The target is ComN, a post-transcriptional regulator from Bacillus subtilis: MEKHPADLYKDHVRPFLYSKLEEFKILGYDDVELESLWSYLTDKKWKKKTELSIYELASDILSVKIGEFMNYATVESFKTSNWLGSEEGQEALEELLR

Our starting antibody Fv, numbered sequentially along each chain, is: VH: EVQLVQSGAEVKKPGESLKISCKGSGYTFTDYSIGWVRQMPGKGLEWMGDINPGDSEAYYSEKFKVQVTISADKSISTAYLQWSSLKASDTAMYYCARINPRSFNTLDYWGQGTLVTVSS VL: DIVMTQTPLSLSVTPGQPASISCRSSQSLSLLGGMTFLHWYLQKPGQSPQLLIYEVSNRFEGVPDRFSGSGSGTDFTLKISRVEAEDVGVYYCMQTLQLPYTFGQGTKVEIK

Folding the sequences together gives this model.
């Protein structure tokens, strides 16, 4: 598993991660795991991030939109399925990514 | 009951090594980071750094980065602060404390402190 | 580093009277959604520090309601409505917004 530069600060920004998870819970998504949110941030939001300050990391965390996160999480869950190898699975993936 | 119990007072000479300990009980040790705080004689509190005992990742304040090593052994619920070569200026009280992310990374429970005296 | 400045550095209070301690940070401790990373600790004589107040105004478990905190941005206040003998010690503010975490220099409270 590749380390992301932000991983050094994960525990220090944990209060902001909890705040975002609580926001998701209020919106009806109470089964979101912290590790899933972190993976979204490191894989999508911070893929090219080269400057790491706690303020910027926290601001980015608090700005995450549930729709964009859930879209990412859904795509990731389909990547581990044999279904993705079928024509039907490829069409569904294209619809989700749109 | 959350408790952090530190190792006993130390009297050392300059150049000697030292490793002091902090044992946590009454909670799941790997769920909380442990921070280290220095208090020089008659002075205030200085945050030195912290460690996540779950993955052994440590962070150091720049002031202490090359002077100490922070480590943990989660199998015995213990965190450590160590010096490879003590200086007289390391004479201080050293506290460990539990970092609680649910209370905004406050130090919610503290050890009793370990007095380290370094003198010729 | 965020510098935390406390005033006064020393305070003598008649028992039963109020006390007020100020803490000023060199930059804002508030983020989106109003979260503010300012906390207060008390170190009684011969003891370890103990958490009193977290996030400006929330009393930690077991802390009497005569302790209250207020403030925002860069200016914060700890108040003790009626000082008791057991309140003697050094009070520290602390920020946990940025690394390294930093404390104020402390305010010594004594009974006169």
């Amino acid at each position: 598993m590749e380390k992301h530069p932000a991983d050094l600060y994960k525990d220090h920004v944990r209060p902001f991660l909890y705040s975002k998870l609580e926001e998701f819970k209020i919106l009806g998504y109470d089964d979101v795991e912290l590790e899933s949110l972190w993976s979204y941030l490191t894989d999508k939001k911070w893929k090219k991030k080269t400057e790491l300050s706690i303020y910027e990391l926290a601001s980015d965390i608090l700005s995450v939109k549930i729709g964009e996160f859930m879209n990412y999480a859904t795509v990731e869950s389909f990547k581990t399925s044999n279904w993705l190898g079928s024509e039907e699975g490829q069409e569904a993936l294209e619809e989700l990514l749109r | 009951e959350v408790q952090l119990v530190q190792s006993g007072a130390e009297v050392k000479k300059p150049g000697e090594s030292l490793k002091i300990s902090c044992k946590g009980s009454g909670y799941t040790f790997t769920d909380y980071s442990i921070g280290w705080v220095r208090q020089m004689p008659g002075k205030g509190l200085e945050w030195m750094g912290d460690i996540n005992p779950g993955d052994s990742e440590a962070y150091y304040s720049e002031k202490f980065k090359v002077q100490v090593t922070i480590s943990a052994d989660k199998s015995i619920s213990t965190a450590y602060l160590q010096w490879s070569s003590l200086k007289a200026s390391d004479t201080a009280m050293y506290y460990c404390a539990r970092i609680n992310p649910r209370s905004f990374n406050t130090l919610d429970y503290w050890g009793q402190g370990t007095l380290v005296t370094v003198s010729s | 580093d965020i510098v935390m400045t406390q005033t006064p550095l020393s305070l003598s209070v008649t028992p039963g009277q109020p006390a007020s301690i100020s803490c000023r940070s060199s930059q804002s401790l508030s983020l989106l959604g109003g979260m503010t990373f300012l906390h207060w600790y008390l170190q009684k004589p011969g003891q370890s520090p103990q958490l009193l107040i977290y996030e400006v105004s929330n009393r930690f478990e077991g802390v009497p309601d005569r302790f209250s905190g207020s403030g925002s941005g860069t200016d914060f206040t700890l108040k003790i409505s009626r000082v008791e003998a057991e309140d003697v010690g050094v009070y520290y503010c602390m920020q946990t917004l940025q690394l390294p975490y930093t404390f104020g220099q402390g305010t010594k409270v004594e009974i006169k």

Every structure and binding effect here comes from computation, not measurement.

## Trial 1: VH 101 and 102

What VH P101W/R102M does to predicted binding, relative to the start, is reduce it. In CDR-H3, P101 rests against target R14, P15 and Y18, and R102 also leans on Y18. The variant cannot be placed reliably, so we cannot tell whether the added bulk or the lost charge matters. The start remains our reference, the best design so far.

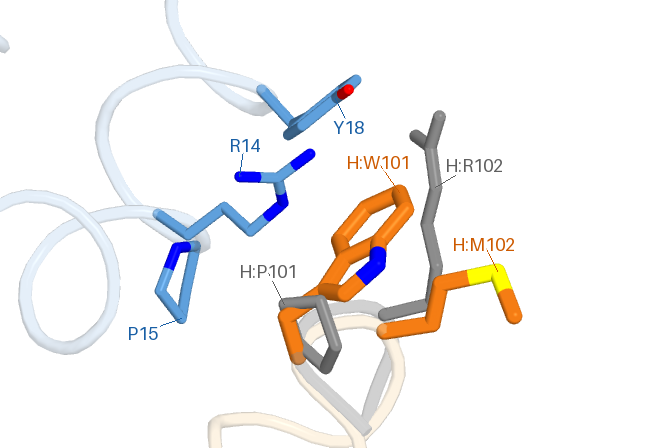
VH P101W/R102M beside target R14, P15 and Y18, with old side chains gray, new ones orange and target residues blue. In every panel, a dashed line is a polar contact in that particular model; the text goes by what most predictions agree on, which may be fewer bonds.

## Trial 2: VL 35 and 101

Once VL M35Y/Y101Q is made, the binder is predicted to grip ComN more loosely. The flexible VL M35 lies against target F16, S19 and L62, while VL Y101 just grazes target H12. A rigid ring may fit poorly in methionine's place, but without a dependable pose we can blame neither change.

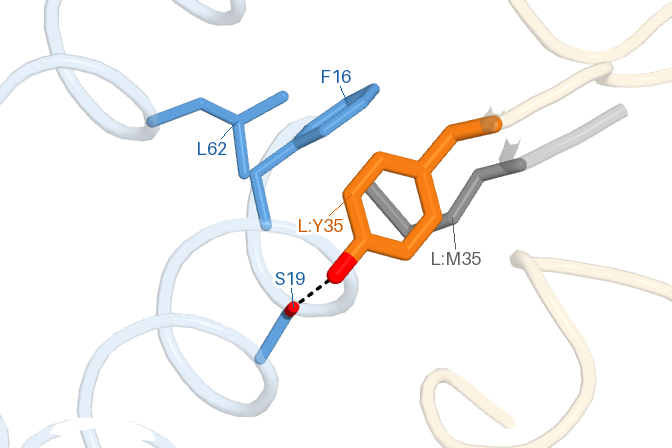
VL M35Y with target F16, S19 and L62.

## Trial 3: VH 101 and VL 31

Per the model, VH P101L with VL L31M impairs recognition of the target. In the reference, the proline meets target R14, P15 and Y18, and the leucine meets target F16 and Y55. Where their replacements settle is uncertain, so the contacts offer no explanation.

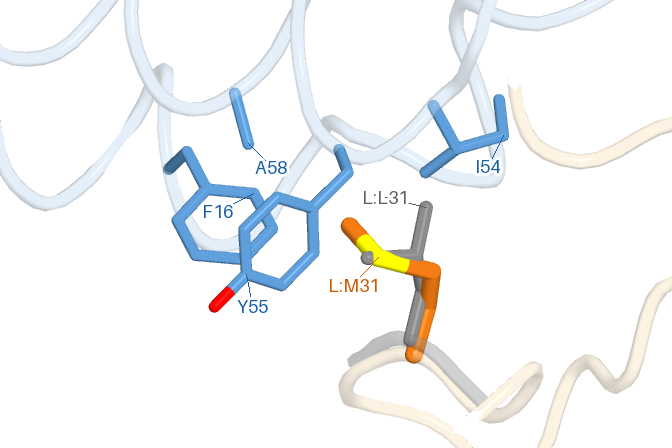
VL L31M near target F16, I54, Y55 and A58, with the old binder laid onto the new pose.

## Trial 4: VL 31

Engineered into the reference, VL L31F tightens predicted binding. Leucine at this CDR-L1 position reaches target F16 and Y55. Phenylalanine keeps those partners and extends to A58, S59 and L62, so its broad ring likely buries more of this largely hydrophobic helical surface. We carry it forward.

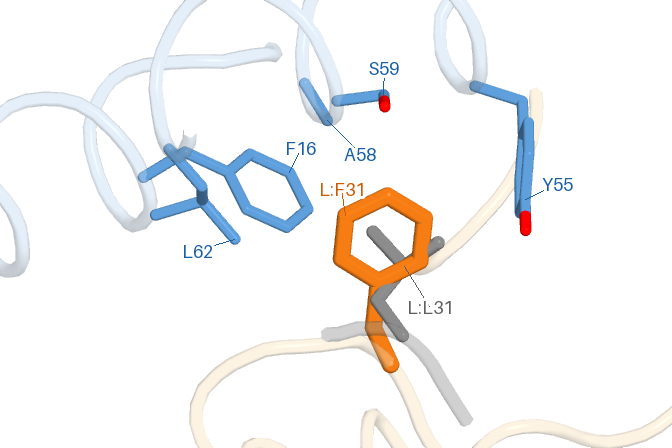
VL L31F among target F16, Y55, A58, S59 and L62.

## Trial 5: VH 55 and 101

VH D55E/P101F is expected to leave binding about as it is. Neither acid at VH 55 holds a lasting contact. Phenylalanine keeps the proline's current partners, target R14 and Y18, and adds D11, whose backbone gains a hydrogen bond from VH N105. The extra contacts bring no clear benefit, and the reference stands.

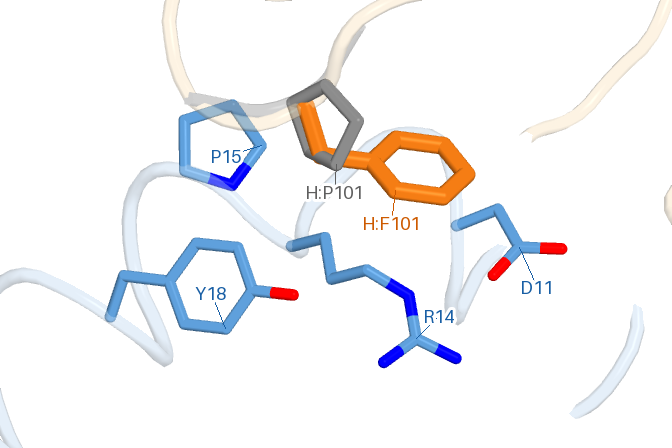
VH P101F with target D11, R14, P15 and Y18.

## Trial 6: VH 57 and 101

What VH E57I/P101F does to modelled binding is improve it. In CDR-H2, position 57 trades a salt bridge with target K3 for packing against D7 and L8. VH F101 again reaches target D11, which gains hydrogen bonds from VH S33 and, at its backbone, VH N105.

Since P101F brought no gain alongside D55E, we suspect the isoleucine: covering nonpolar surface can be worth more than an exposed ion pair. Both changes enter the reference.

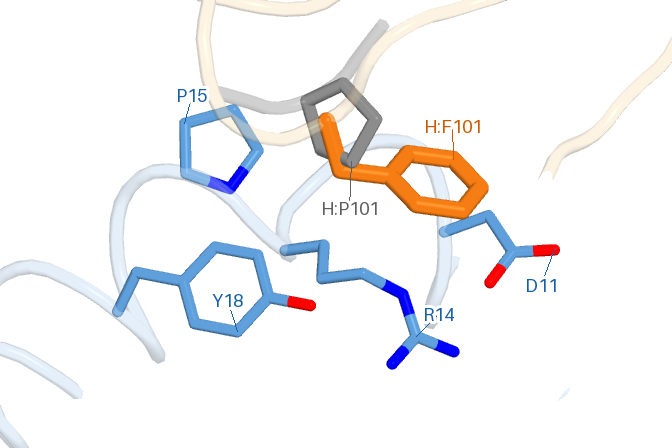
VH P101F beside target D11, R14, P15 and Y18.

## Trial 7: VH 57 and VL 31

With VH I57L and VL F31L in place, the computed grip is looser than the reference's. Leucine at VH 57 keeps target D7 but lets go of L8, and leucine at VL 31 gives up target A58, S59 and L62. Undoing the gain of trial 4 could explain this, though VH 57 may contribute.

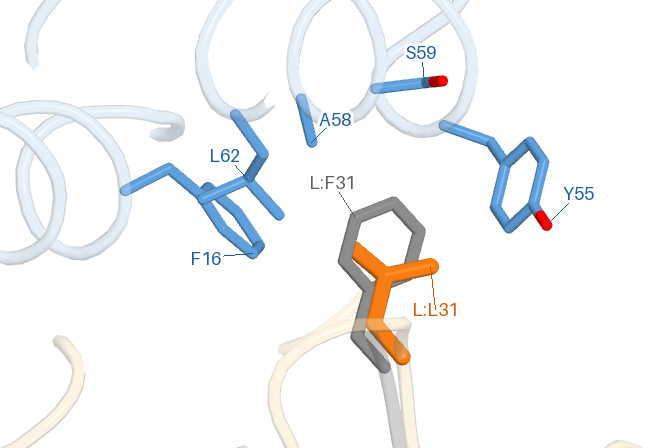
VL F31L with target F16, Y55, A58, S59 and L62.

## Trial 8: VH 59

In the model, VH Y59S impairs recognition of ComN. The tyrosine lies across target L8, Y9 and H12, whereas serine offers a hydrogen bond to the L8 backbone. VH D50 also stops packing against target H12, and VH D55 sits near the like-charged target D11. Apparently neither the new bond nor some added VL packing makes up for the ring.

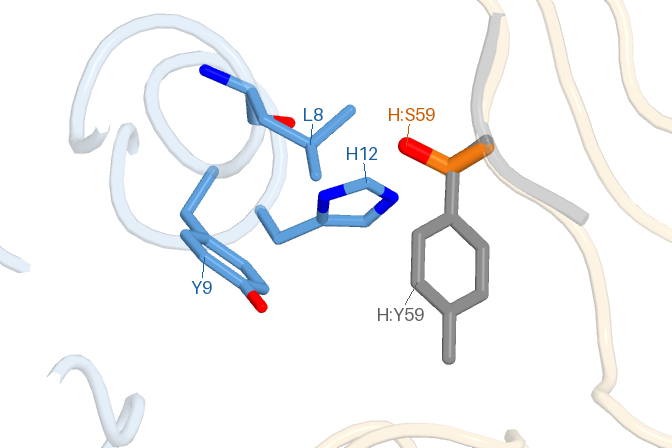
VH Y59S with target L8, Y9 and H12.

## Trial 9: VL 101

Built into the reference, VL Y101H greatly loosens predicted binding. Either ring only brushes target H12, so we look elsewhere. VH D50 loses its hydrogen bond and packing with that histidine, and VH Y59 loses target Y9. New VL contacts with target S59 and Y55 do not compensate. This CDR-L3 tyrosine may be supporting the residues around target H12.

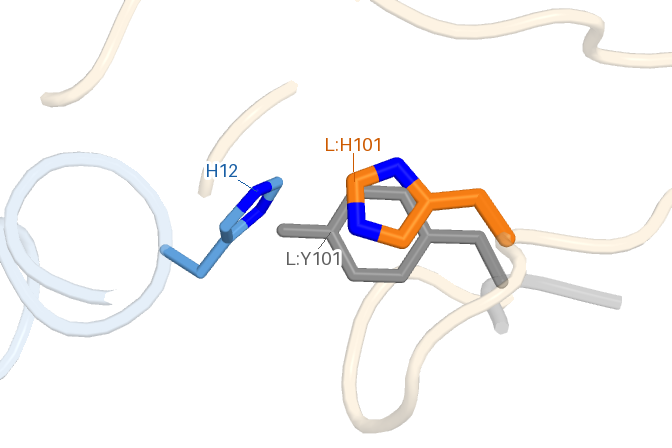
VL Y101H next to target H12.

## Trial 10: VH 52, VH 105 and VL 99

VH N52Y/N105F with VL L99I is expected to weaken binding sharply. In the reference, VH N52 hydrogen-bonds to target D11, VH N105 bonds to the backbone of target D11 and H12, and VL L99 nestles against target Y9, H12 and I54. Phenylalanine cannot reproduce an amide's hydrogen bonds, but with three changes and no trustworthy pose, that is only one possible cause.

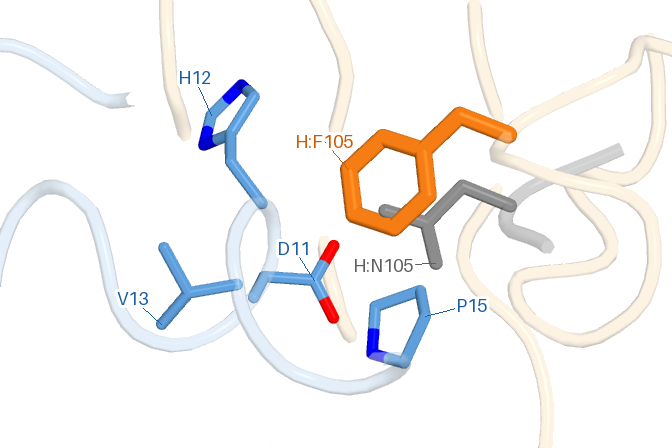
VH N105F with target D11, H12, V13 and P15.

## Trial 11: VH 101

What VH F101P does to predicted binding is essentially nothing. Proline keeps target R14 and Y18 but not D11. VH S33 also loses its bond to D11, and VH Y59 loses target L8 and Y9. That all this is tolerated points again to VH E57I as the source of the gain in trial 6. The reference keeps phenylalanine.

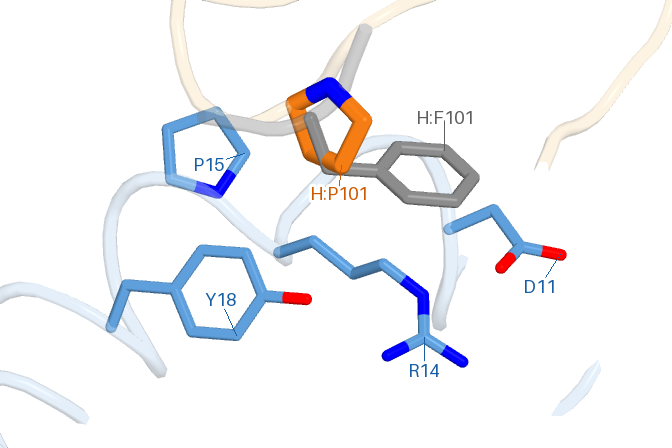
VH F101P with target D11, R14, P15 and Y18.

## Trial 12: VH 57, VH 101 and VL 31

Once VH I57L/F101P and VL F31L are made, the modelled grip is probably looser. This time VH L57 retains both target D7 and L8, while VH P101 exchanges target D11 for P15. VL L31 again falls short of target A58, S59 and L62, a plausible cost, although VH Y59 and N105 shed contacts too.

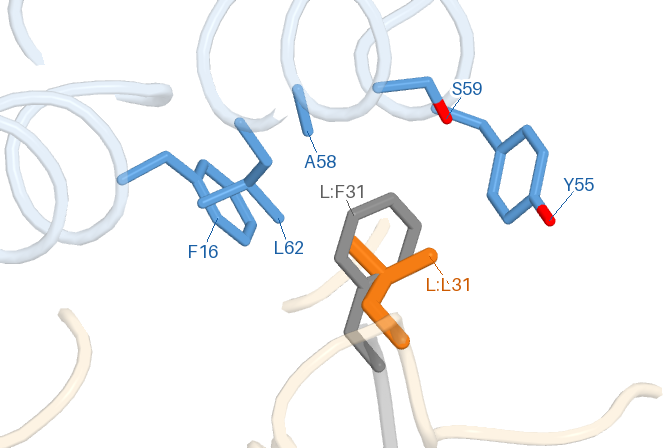
VL F31L beside target F16, Y55, A58, S59 and L62.

## Trial 13: VH 101

Per the model, VH F101L severely impairs recognition. Leucine still touches target D11 and R14, but loses Y18. Recall that phenylalanine and proline both reach that tyrosine and fare about equally. This suggests that meeting target Y18 matters more here than simply being hydrophobic.

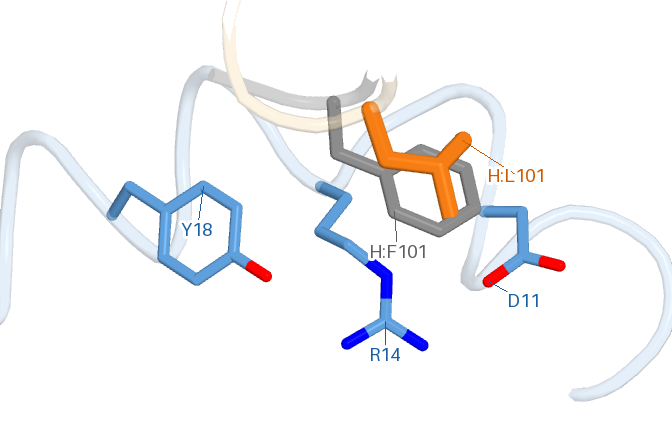
VH F101L with target D11, R14 and Y18.

## Trial 14: VH 52, 57 and 101

Engineered into the reference, VH N52W/I57R/F101Y loosens computed binding. Tryptophan lies against target D11 and R14 but lacks the asparagine's hydrogen bond. Arginine leaves target L8, touches D7 and K10, and forms a salt bridge with D11, while coming near the positive R14. Tyrosine keeps target R14 and Y18 and swaps D11 for P15.

VH S33 and N105 also lose their bonds to target D11. Disrupting that polar network may outweigh the new contacts, though we cannot single out one change.

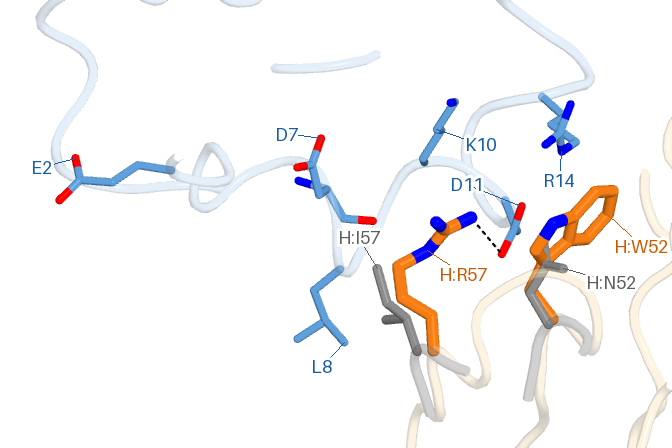
VH N52W/I57R with target E2, D7, L8, K10, D11 and R14.

## Trial 15: VL 37 and 97

VL F37W/L97V is expected to weaken binding greatly. VL F37 sits against target P15 and F16, while VL L97 only skims target F16 and I54. The larger tryptophan may crowd a snug site, but the variant's placement is too uncertain to say.

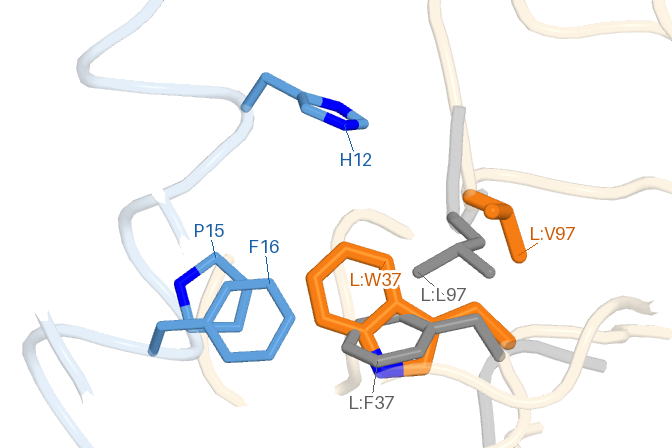
VL F37W/L97V with target H12, P15 and F16.

## Trial 16: VH 55, VH 104 and VL 32

What VH D55E/F104L with VL L32G does to predicted binding is improve it greatly. The longer glutamate reaches a salt bridge with target K10, despite the nearby target E35. VH L104 settles against target P15, which phenylalanine only grazed. VL 32 sheds a marginal side chain, and VL Q27 and L97 engage target Y55, perhaps because glycine lets CDR-L1 adjust.

Meanwhile, VH Y59 loses target L8 and VL M35 loses target L62. No change is isolated, and D55E made no such bridge in trial 5, so we credit the set and carry all three forward.

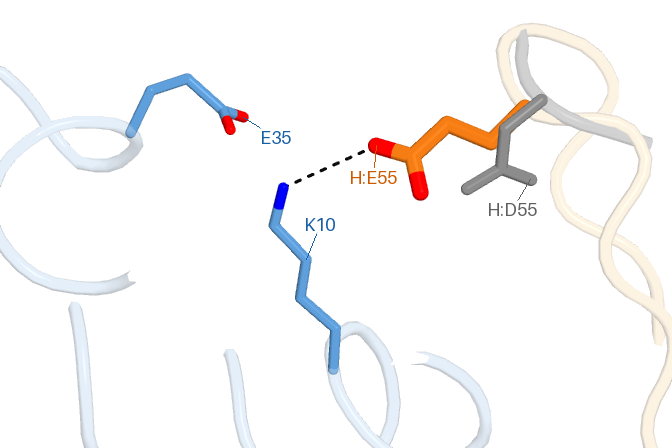
VH D55E with target K10 and E35.

## Trial 17: VH 33

Once VH S33N is made, the binder is predicted to hold ComN more loosely than the new reference does. Both side chains hydrogen-bond to target D11 from CDR-H1. However, VH E55 loses its bridge to target K10 and VH D50 its packing with target H12, even as VH Y59 gains target D11. The larger amide may nudge its neighbours, and serine stays.

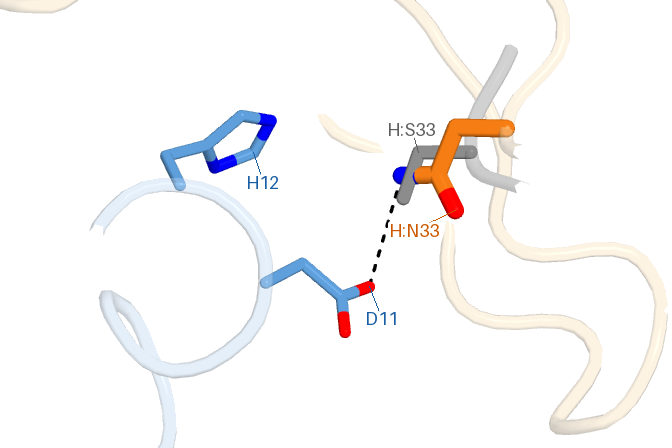
VH S33N with target D11 and H12.

## The final design and what ComN asks for

The best design comes from trial 16. It carries VH D55E/E57I/P101F/F104L and VL L31F/L32G, and is predicted to bind far better than the start, with a confidently modelled interface.

Its sequence is: VH: EVQLVQSGAEVKKPGESLKISCKGSGYTFTDYSIGWVRQMPGKGLEWMGDINPGESIAYYSEKFKVQVTISADKSISTAYLQWSSLKASDTAMYYCARINFRSLNTLDYWGQGTLVTVSS VL: DIVMTQTPLSLSVTPGQPASISCRSSQSLSFGGGMTFLHWYLQKPGQSPQLLIYEVSNRFEGVPDRFSGSGSGTDFTLKISRVEAEDVGVYYCMQTLQLPYTFGQGTKVEIK

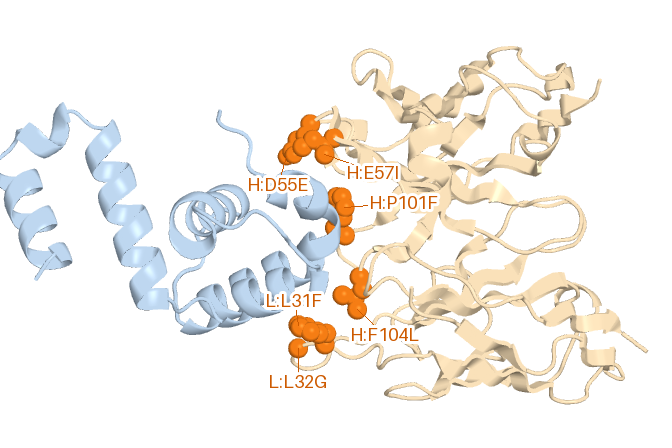
The whole final complex, with ComN pale blue, the binder pale orange and side chains that differ from the start as orange spheres.

So what do the predictions favor? On VL, the clearest preference is phenylalanine at 31, spanning target F16, Y55, A58, S59 and L62. Hydrophobic VL M35, F37 and L99 complete that side, and VL 101 prefers tyrosine to histidine despite little direct contact.

On VH, they favor compact polar residues around target D11 and H12, namely S33, D50, N52 and N105, with an aromatic ring at 59. Isoleucine suits VH 57 beside target D7 and L8, and phenylalanine or proline suits VH 101 against target Y18. VH E55, VH L104 and VL G32 are favored as a group.

They argue against shrinking the rings at VL 31 and VH 59, against leucine at VH 101 and, more tentatively, against enlarging the side chains that hydrogen-bond to target D11.